The target is the short-chain dehydrogenase/reductase SDR from Vulcanisaeta moutnovskia, and the binder is a nanobody.

Target sequence: MGKLDGRVSMVTGAGSGIGRAIALLFASEGSKVVVTDVNDKGGEETANMIRGNGGDALFVHADVSRASDCENAIREAVKRYGQLDILVNNAGIDLPRASLRLIFLRMSSIRSLA

Starting nanobody sequence: QVQLQESGGGLVQAGGSLRLSCAASGSISDVFLMGWYRQAPGKEREFVAGISTIGITYYADSVKGRFTISRDNDTVYLQMNSLKPEDTAVYYCAAERDYYSSSGRGIKYWGQGTQVTVSS

Backbone model:
Amino acid sequence: MGKLDGRVSMVTGAGSGIGRAIALLFASEGSKVVVTDVNDKGGEETANMIRGNGGDALFVHADVSRASDCENAIREAVKRYGQLDILVNNAGIDLPRASLRLIFLRMSSIRSLA
Amino acid sequence: QVQLQESGGGLVQAGGSLRLSCAASGSISDVFLMGWYRQAPGKEREFVAGISTIGITYYADSVKGRFTISRDNDTVYLQMNSLKPEDTAVYYCAAERDYYSSSGRGIKYWGQGTQVTVSS
């Protein structure tokens, strides 16, 4: 059993680098993963890696500096998976040391309003 | 500052096997994913297989079940079985490091490439 079985995670900036590393790790722990990036090729590549390993992933193009892109990405995550439990906001932060950063944000499930 | 040395390419008949090797050296402590991409004539370079530092493997759908990636220390291997003419391409070893700089997110290092030719 993975530590994130039954969870849906969104990772921003996940088409390469540390964001990709986080997305791949979360998927290996059982999370469904929404990969967001402005780079379509890199983002789809990450989603394909996850699916090729037996995981479940969705790529959504998103420029996180734009509120409408963020809202759309959340909408797409809920549309596909029915919930969103974890957000890793990687795209706007450059870390000076190479490490996996587990950011568990408490988010109400969007579906909890139903 | 990562050096990647590929070997093992060549000419093989359809249904045959090849084993590619990629030895990594240099500043590899930040590398989280190593693997192979390939580029057939007139096509874009595409992901083939990868292996993480903790041993998790990833495969493109087109090679799943036929190719096996493995790792021994700083050397990564691609065992290619049941080869098809469609697998003909230059195969590139790649190493991807964690993002560390303000501009260098997703830095990849590439080997020189090794030709794989599968004849019918």

Every structure and every outcome here is computed; no laboratory measurement of affinity supports them, so they are predictions. Residues are numbered sequentially along each chain as shown, not by an antibody scheme.

The first variant carries two mutations in the nanobody, Phe32→Leu in CDR1 and Ser101→Ile in CDR3. Together they are expected to hurt binding, and the starting design remains the best design so far. Phe32 packs against Gly17, Arg20 and Ala21 of the target, while Ser101 makes no lasting contact. The model gives the variant no reliable placement, so its new contacts are unknown. Leucine is nonpolar but lacks the aromatic ring, which may leave this patch less well covered.

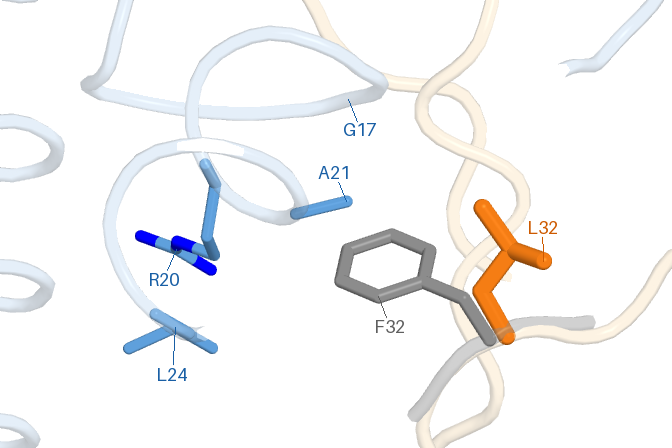
Close-up of Phe32→Leu near target residues Gly17, Arg20, Ala21 and Leu24, with the variant laid onto the earlier pose, the old side chain in gray, the new one in orange and the target in blue. The close-ups each come from a single predicted structure, whose polar contacts are dashed; the description keeps to bonds found in a majority of the models.

Asp30→Met in CDR1, Tyr59→Val in CDR2 and Gly106→Ser in CDR3 are combined next. The calculation disfavors the trio, and none is kept. In the best design so far, Asp30 has no steady partner, Tyr59 only grazes target Gly52, and Gly106 lightly meets target Ser16 and Gly17. With contacts this slight and no dependable pose for the variant, the interface does not explain the loss.

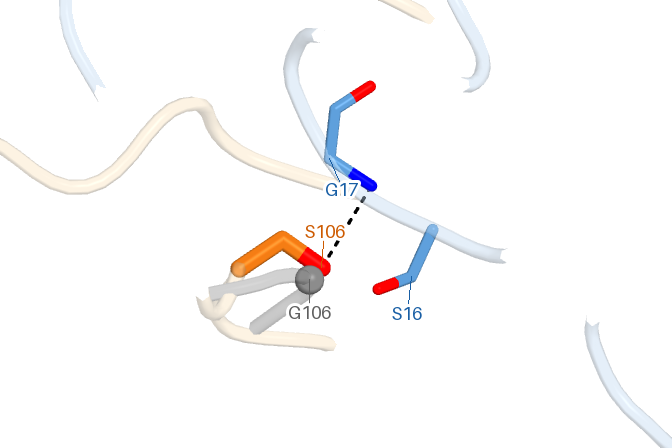
Close-up of Gly106→Ser beside target residues Ser16 and Gly17.

Another variant pairs Asp30→Leu with Glu96→Lys in CDR3. It is expected to bind less well than the best design so far, which stays unchanged. The side chain of Glu96 hydrogen-bonds to the backbone of target Gly17, and it packs on and forms a salt bridge with target Arg20. Lysine reverses the charge, so repulsion from Arg20 is a likely contributor, though the variant's own pose is unresolved and Asp30 changes too.

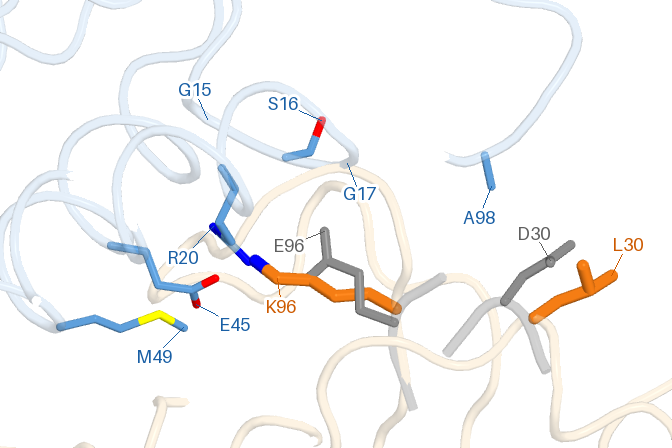
Close-up of Glu96→Lys and Asp30→Leu, with the variant laid onto the earlier pose, near target residues Gly17, Arg20 and Glu45.

Leu33→Pro in CDR1 and Tyr100→Val in CDR3 are tested together. The pair is disfavored by the calculation, and both original residues stay. Leu33 packs on Met49, in a target helix, whereas Tyr100 has no steady contact. Proline is nonpolar but smaller and more rigid than leucine, which may weaken the packing; without a trustworthy pose, this remains a guess.

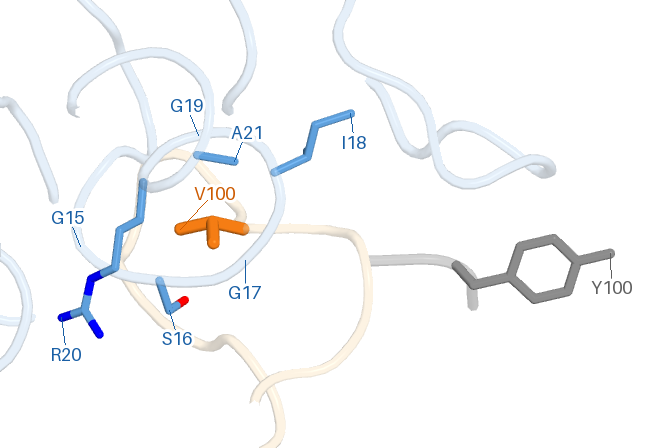
Close-up of Tyr100→Val, with the variant laid onto the earlier pose, near target residues Ser16, Gly17 and Arg20.

Asp30→Gly is joined with Tyr100→Arg. This variant is expected to help, and both mutations enter the best design so far. Residue 30 touches nothing steadily before or after. Arg100, by contrast, gains a salt bridge with target Asp37, a hydrogen bond to Ser16, and both packing and a hydrogen bond to the backbone of Gly13. A positive side chain suits the acidic Asp37, so arginine probably accounts for much of the gain, although the two mutations are not separated.

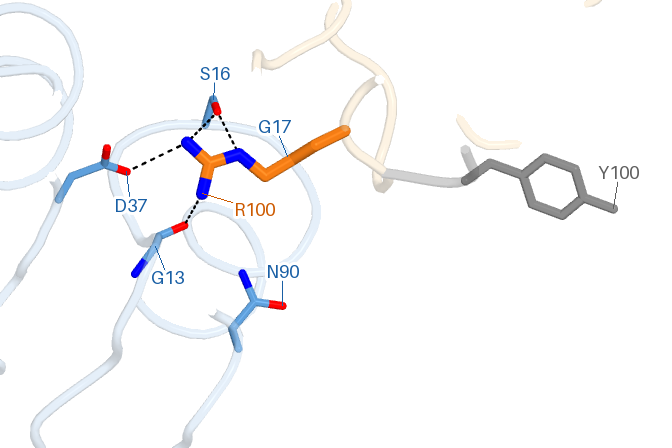
Close-up of Tyr100→Arg near target residues Gly13, Ser16 and Asp37, with the old binder laid onto the new pose.

Phe32→Glu now appears with Ile56→Ser in CDR2. The calculation strongly disfavors the combination, and neither mutation is kept. Phe32 still covers target Gly17, Arg20 and Ala21, while Ile56 has only light contact with Ser28 and Asn53. Glutamate could in principle attract Arg20, but it gives up the nonpolar ring, which may cost more. The variant's contacts cannot be read with confidence.

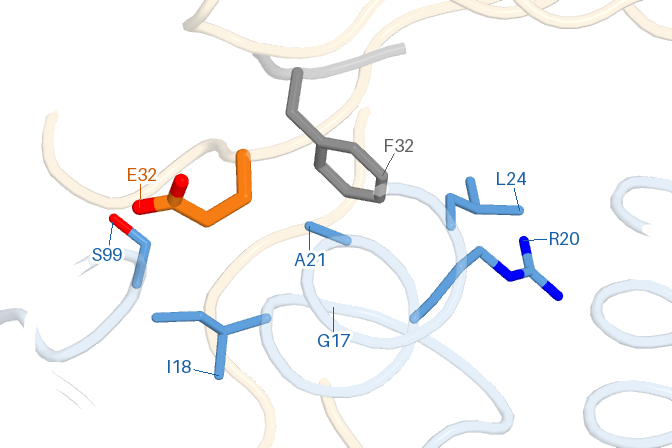
Close-up of Phe32→Glu near target residues Gly17, Arg20, Ala21 and Leu24.

Three mutations follow: Tyr58→Ile in CDR2, with Glu96→Gln and Gly104→Ser in CDR3. The predicted loss is large, and the best design so far stands. Tyr58 packs on target Leu24, Met49 and Asn53; Glu96 holds Gly17 and Arg20; Gly104 merely brushes Ser16. Glutamine is polar but uncharged, so it cannot keep the salt bridge with Arg20. How much of the loss belongs to each mutation is unknown.

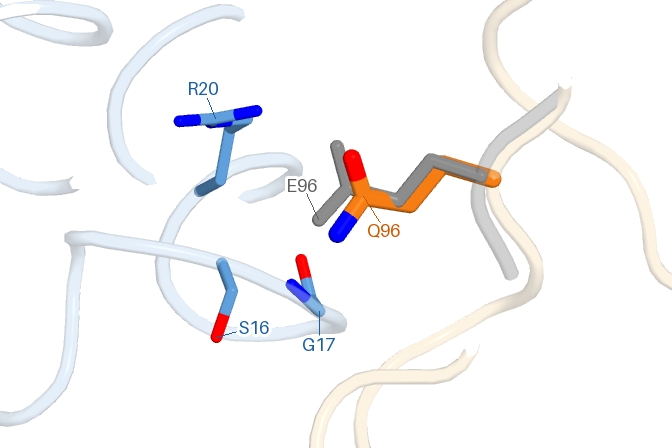
Close-up of Glu96→Gln, with the variant laid onto the earlier pose, near target residues Ser16, Gly17 and Arg20.

Phe32→Gly is coupled with Gly106→Lys. The variant is predicted to be far weaker than the best design so far, which is retained. Glycine has no side chain to replace the packing of Phe32 on target Gly17, Arg20 and Ala21, a plausible reason for part of the loss. Gly106, whose backbone now hydrogen-bonds to target Ser16, changes as well, and no firm pose shows what lysine does there.

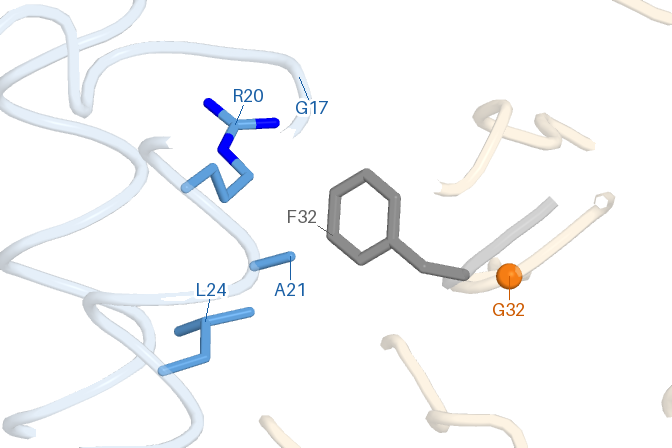
Close-up of Phe32→Gly, with the variant laid onto the earlier pose, near target residues Gly17, Arg20, Ala21 and Leu24.

Leu33→His and Arg100→Pro come as a pair. They are expected to hurt badly, and Leu33 and Arg100 both remain. Leu33 packs on target Met49, and Arg100 makes its contacts with Gly13, Ser16 and Asp37. Proline has no charge with which to hold Asp37, a likely source of loss, but histidine at position 33 may also contribute.

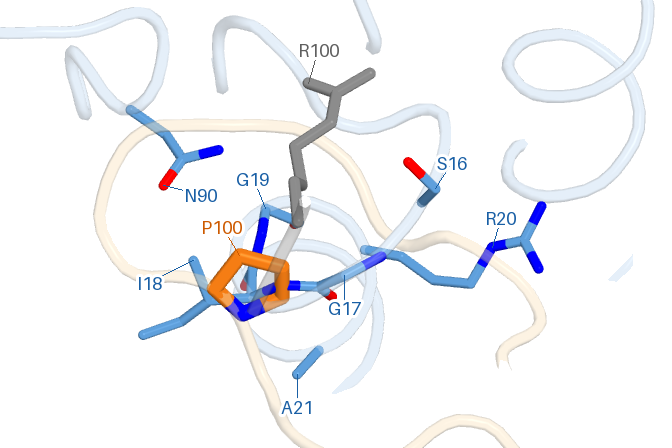
Close-up of Arg100→Pro, with the variant laid onto the earlier pose, near target residues Ser16, Gly17 and Arg20.

Phe32→Pro, Ile56→Glu and Tyr58→Val are introduced at once. The calculation disfavors this variant by a wide margin, so nothing is carried forward. Two aromatic side chains disappear, one packed on target Gly17, Arg20 and Ala21, the other on Leu24, Met49 and Asn53. Their smaller replacements probably cover less surface. Ile56 makes only slight contact, and the effect of its new charge cannot be isolated.

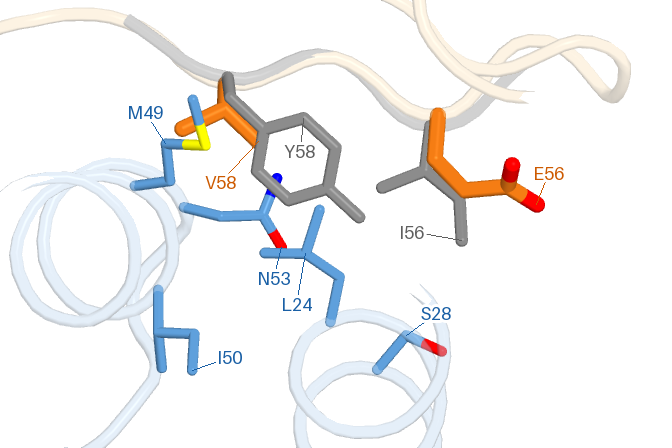
Close-up of Tyr58→Val and Ile56→Glu, with the variant laid onto the earlier pose, near target residues Leu24, Met49 and Asn53.

A gentler change at position 58, Tyr58→Phe, is made alongside Gly106→Arg. The pair is predicted to be much worse, and the best design so far is unchanged. Phenylalanine keeps the ring and loses only the hydroxyl, yet the contacts seen for Tyr58 are all packing, so they do not explain a penalty there. The bulk and charge of arginine in place of Gly106 may be involved.

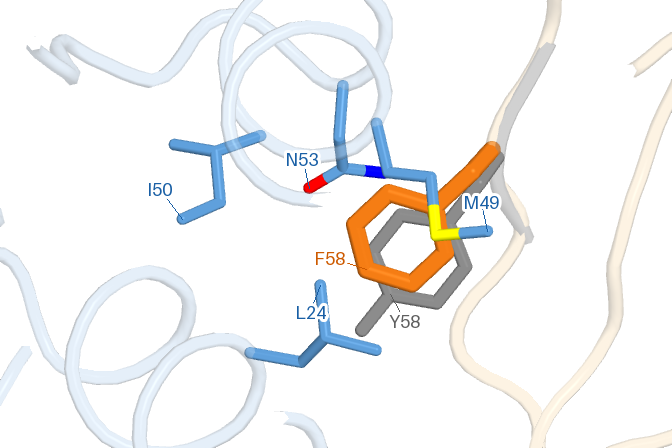
Close-up of Tyr58→Phe, with the variant laid onto the earlier pose, near target residues Leu24, Met49 and Asn53.

Tyr99→Ser and Arg105→Glu, both in CDR3, form the next variant. It is favored by the calculation and becomes the best design so far. The mutated residues themselves change little: position 99 still lightly touches target Gly17, and position 105 still grazes Ser16. The visible gain is nearby, where the binder's Asp98 now packs on target Ile18. That only partly accounts for the improvement, and the contacts do not show which mutation matters.

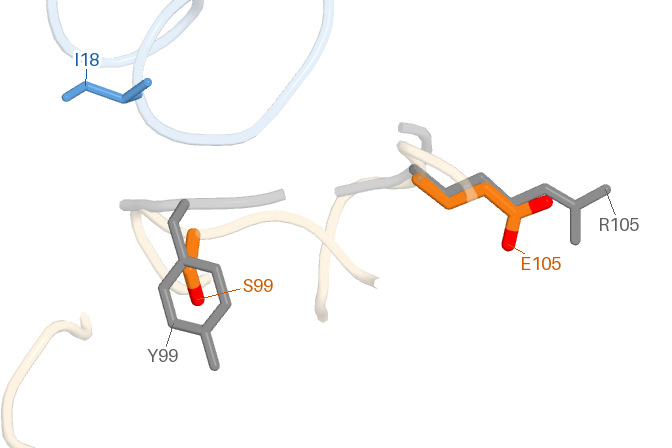
Close-up of Tyr99→Ser and Arg105→Glu near target residue Ile18.

Phe32→Glu returns, this time with Lys108→Gln in CDR3. The predicted penalty is again large, and both mutations are dropped. Lys108 forms a salt bridge with target Glu45 but also sits close to the like-charged Arg20. Glutamine removes both the attraction and the repulsion, so its net effect is unclear. Losing the nonpolar ring at position 32 remains a reasonable suspect.

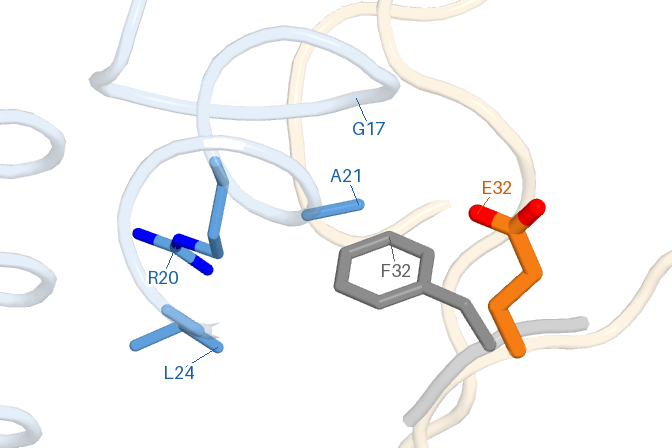
Close-up of Phe32→Glu, with the variant laid onto the earlier pose, near target residues Gly17, Arg20, Ala21 and Leu24.

Ile54→Ser in CDR2 is combined with Asp98→Leu in CDR3. The variant is expected to hurt, and the best design so far keeps Ile54 and Asp98. Residue 54 has no steady contact in either version. Leu98 packs on target Gly17 and Ile18 but no longer shares the backbone-to-backbone hydrogen bond with Ile18, which Gly104 makes instead. Meanwhile Glu96 stops packing on Arg20, and Arg100 loses its hydrogen bonds to Gly13 and Ser16. These losses plausibly outweigh the added packing.

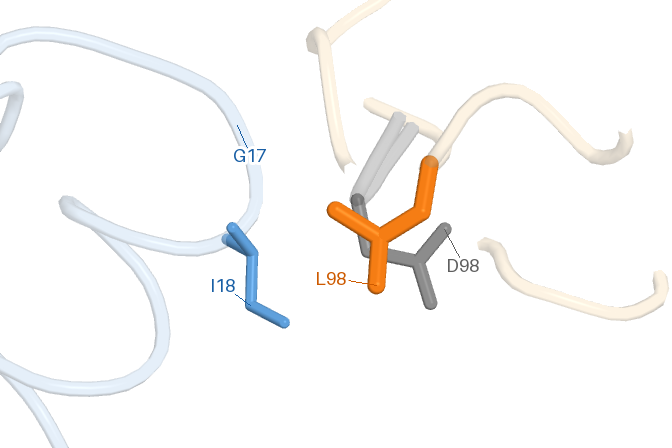
Close-up of Asp98→Leu near target residues Gly17 and Ile18.

Phe32→Gly and Tyr58→Phe are brought together. This pairing is strongly disfavored, leaving the best design so far in place. Glycine removes the whole side chain that packs on target Gly17, Arg20 and Ala21, which may be the heavier loss. The role of Tyr58→Phe stays unresolved, since the variant has no reliable pose.

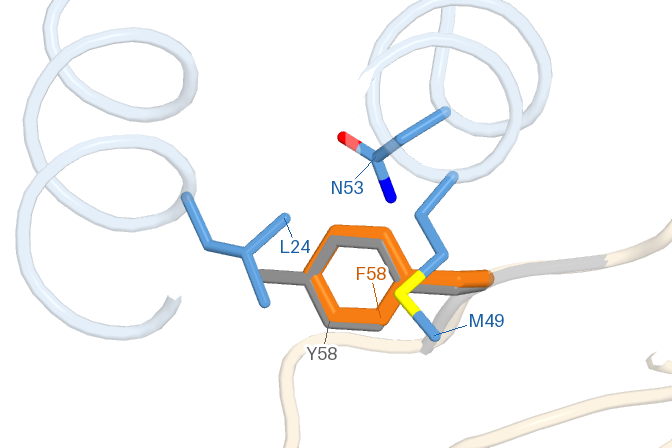
Close-up of Tyr58→Phe, with the variant laid onto the earlier pose, near target residues Leu24, Met49 and Asn53.

In CDR3, Glu96→Pro accompanies Asp98→Thr. The calculation predicts a severe loss, and neither is adopted. Proline cannot supply the negative charge that Glu96 offers target Arg20, a probable part of the cost. Asp98, which packs on Ile18 and pairs with it through the backbone, changes too, so the blame cannot be divided.

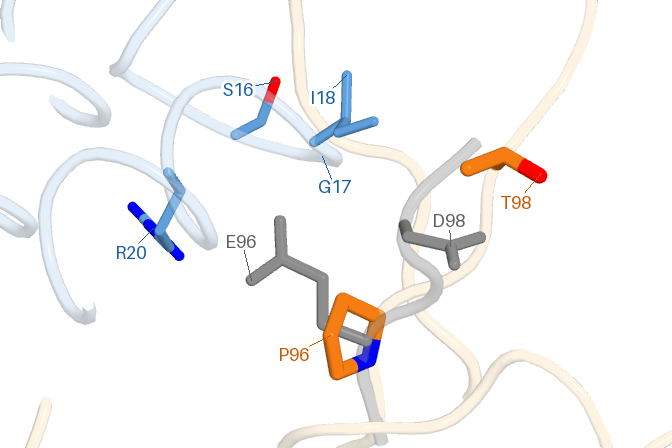
Close-up of Asp98→Thr and Glu96→Pro, with the variant laid onto the earlier pose, near target residues Gly17, Ile18 and Arg20.

Tyr58→Trp and Tyr59→Ser in CDR2 are joined by Arg97→Glu in CDR3. Together they are expected to hurt greatly, and the best design so far persists. Tryptophan is aromatic but larger than tyrosine, and may fit poorly against target Leu24, Met49 and Asn53. Tyr59 and Arg97 make only light contact, with Gly52 and Gly17 respectively, and the variant's pose is too uncertain to settle the matter.

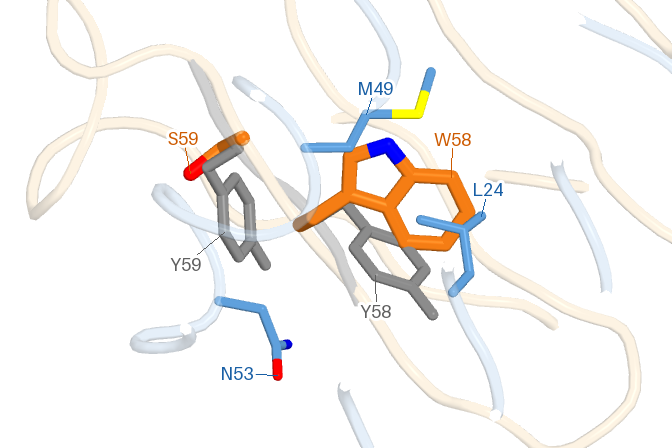
Close-up of Tyr58→Trp and Tyr59→Ser, with the variant laid onto the earlier pose, near target residues Leu24, Met49 and Asn53.

Three CDR3 mutations, Arg97→Ser, Asp98→Leu and Lys108→Tyr, make up another variant. The calculation favors it, and all three join the best design so far. Ser97 still lightly touches target Gly17, and Leu98 keeps both the packing and the backbone pairing with Ile18. Tyr108 gives up the salt bridge with Glu45 but hydrogen-bonds to Arg20, and removing the like charge beside that arginine may help. The separate contributions are unknown.

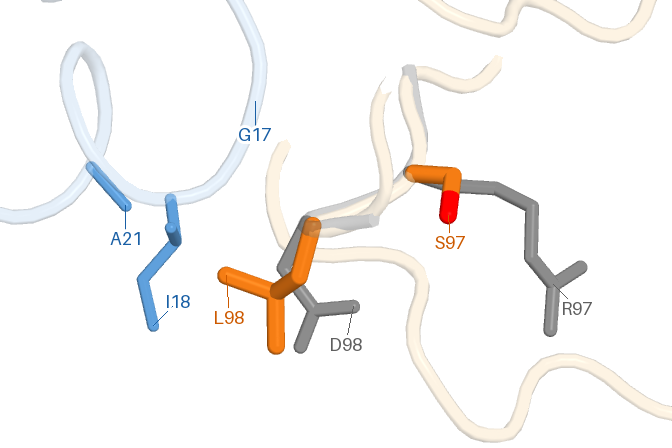
Close-up of Asp98→Leu and Arg97→Ser near target residues Gly17, Ile18 and Ala21.

This last variant is the overall best. It carries Asp30→Gly, Arg97→Ser, Asp98→Leu, Tyr99→Ser, Tyr100→Arg, Arg105→Glu and Lys108→Tyr, and is predicted to bind far better than the starting design, though its modelled interface is only moderately certain.

Final nanobody sequence: QVQLQESGGGLVQAGGSLRLSCAASGSISGVFLMGWYRQAPGKEREFVAGISTIGITYYADSVKGRFTISRDNDTVYLQMNSLKPEDTAVYYCAAESLSRSSSGEGIYYWGQGTQVTVSS

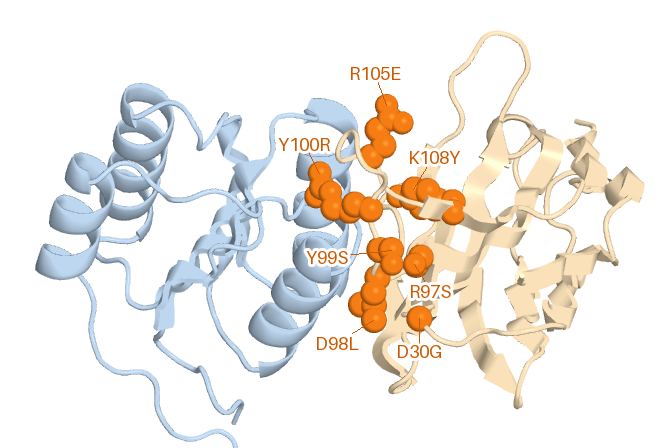
The whole final complex, with the target in pale blue, the binder in pale orange, and the side chains that differ from the start as orange spheres.

Taken together, the predictions favor a binder that keeps an aromatic phenylalanine at position 32 against target Gly17, Arg20 and Ala21, a nonpolar leucine at 33 against Met49, and tyrosine at 58 against Leu24, Met49 and Asn53. Every tested replacement at these positions fares worse, but always in company with other mutations. In CDR3, they favor a negative glutamate at 96 for Arg20 and a positive arginine at 100 for Asp37. Leucine at 98 can pack on Ile18, but it appears in one disfavored variant and one favored one, so its value may depend on its partners. Tyrosine at 108 offers Arg20 a hydrogen bond without a like charge. Gly106 is best left alone, since serine, lysine and arginine all appear only in disfavored combinations. The framework contacts, including Glu44 with target Lys41, and Tyr37 and Phe47 with Glu45, are never varied, so keeping them is prudent rather than tested. What to avoid is a positive charge facing Arg20, or the loss of the side chains that cover the helix from Arg20 to Leu24 and Met49.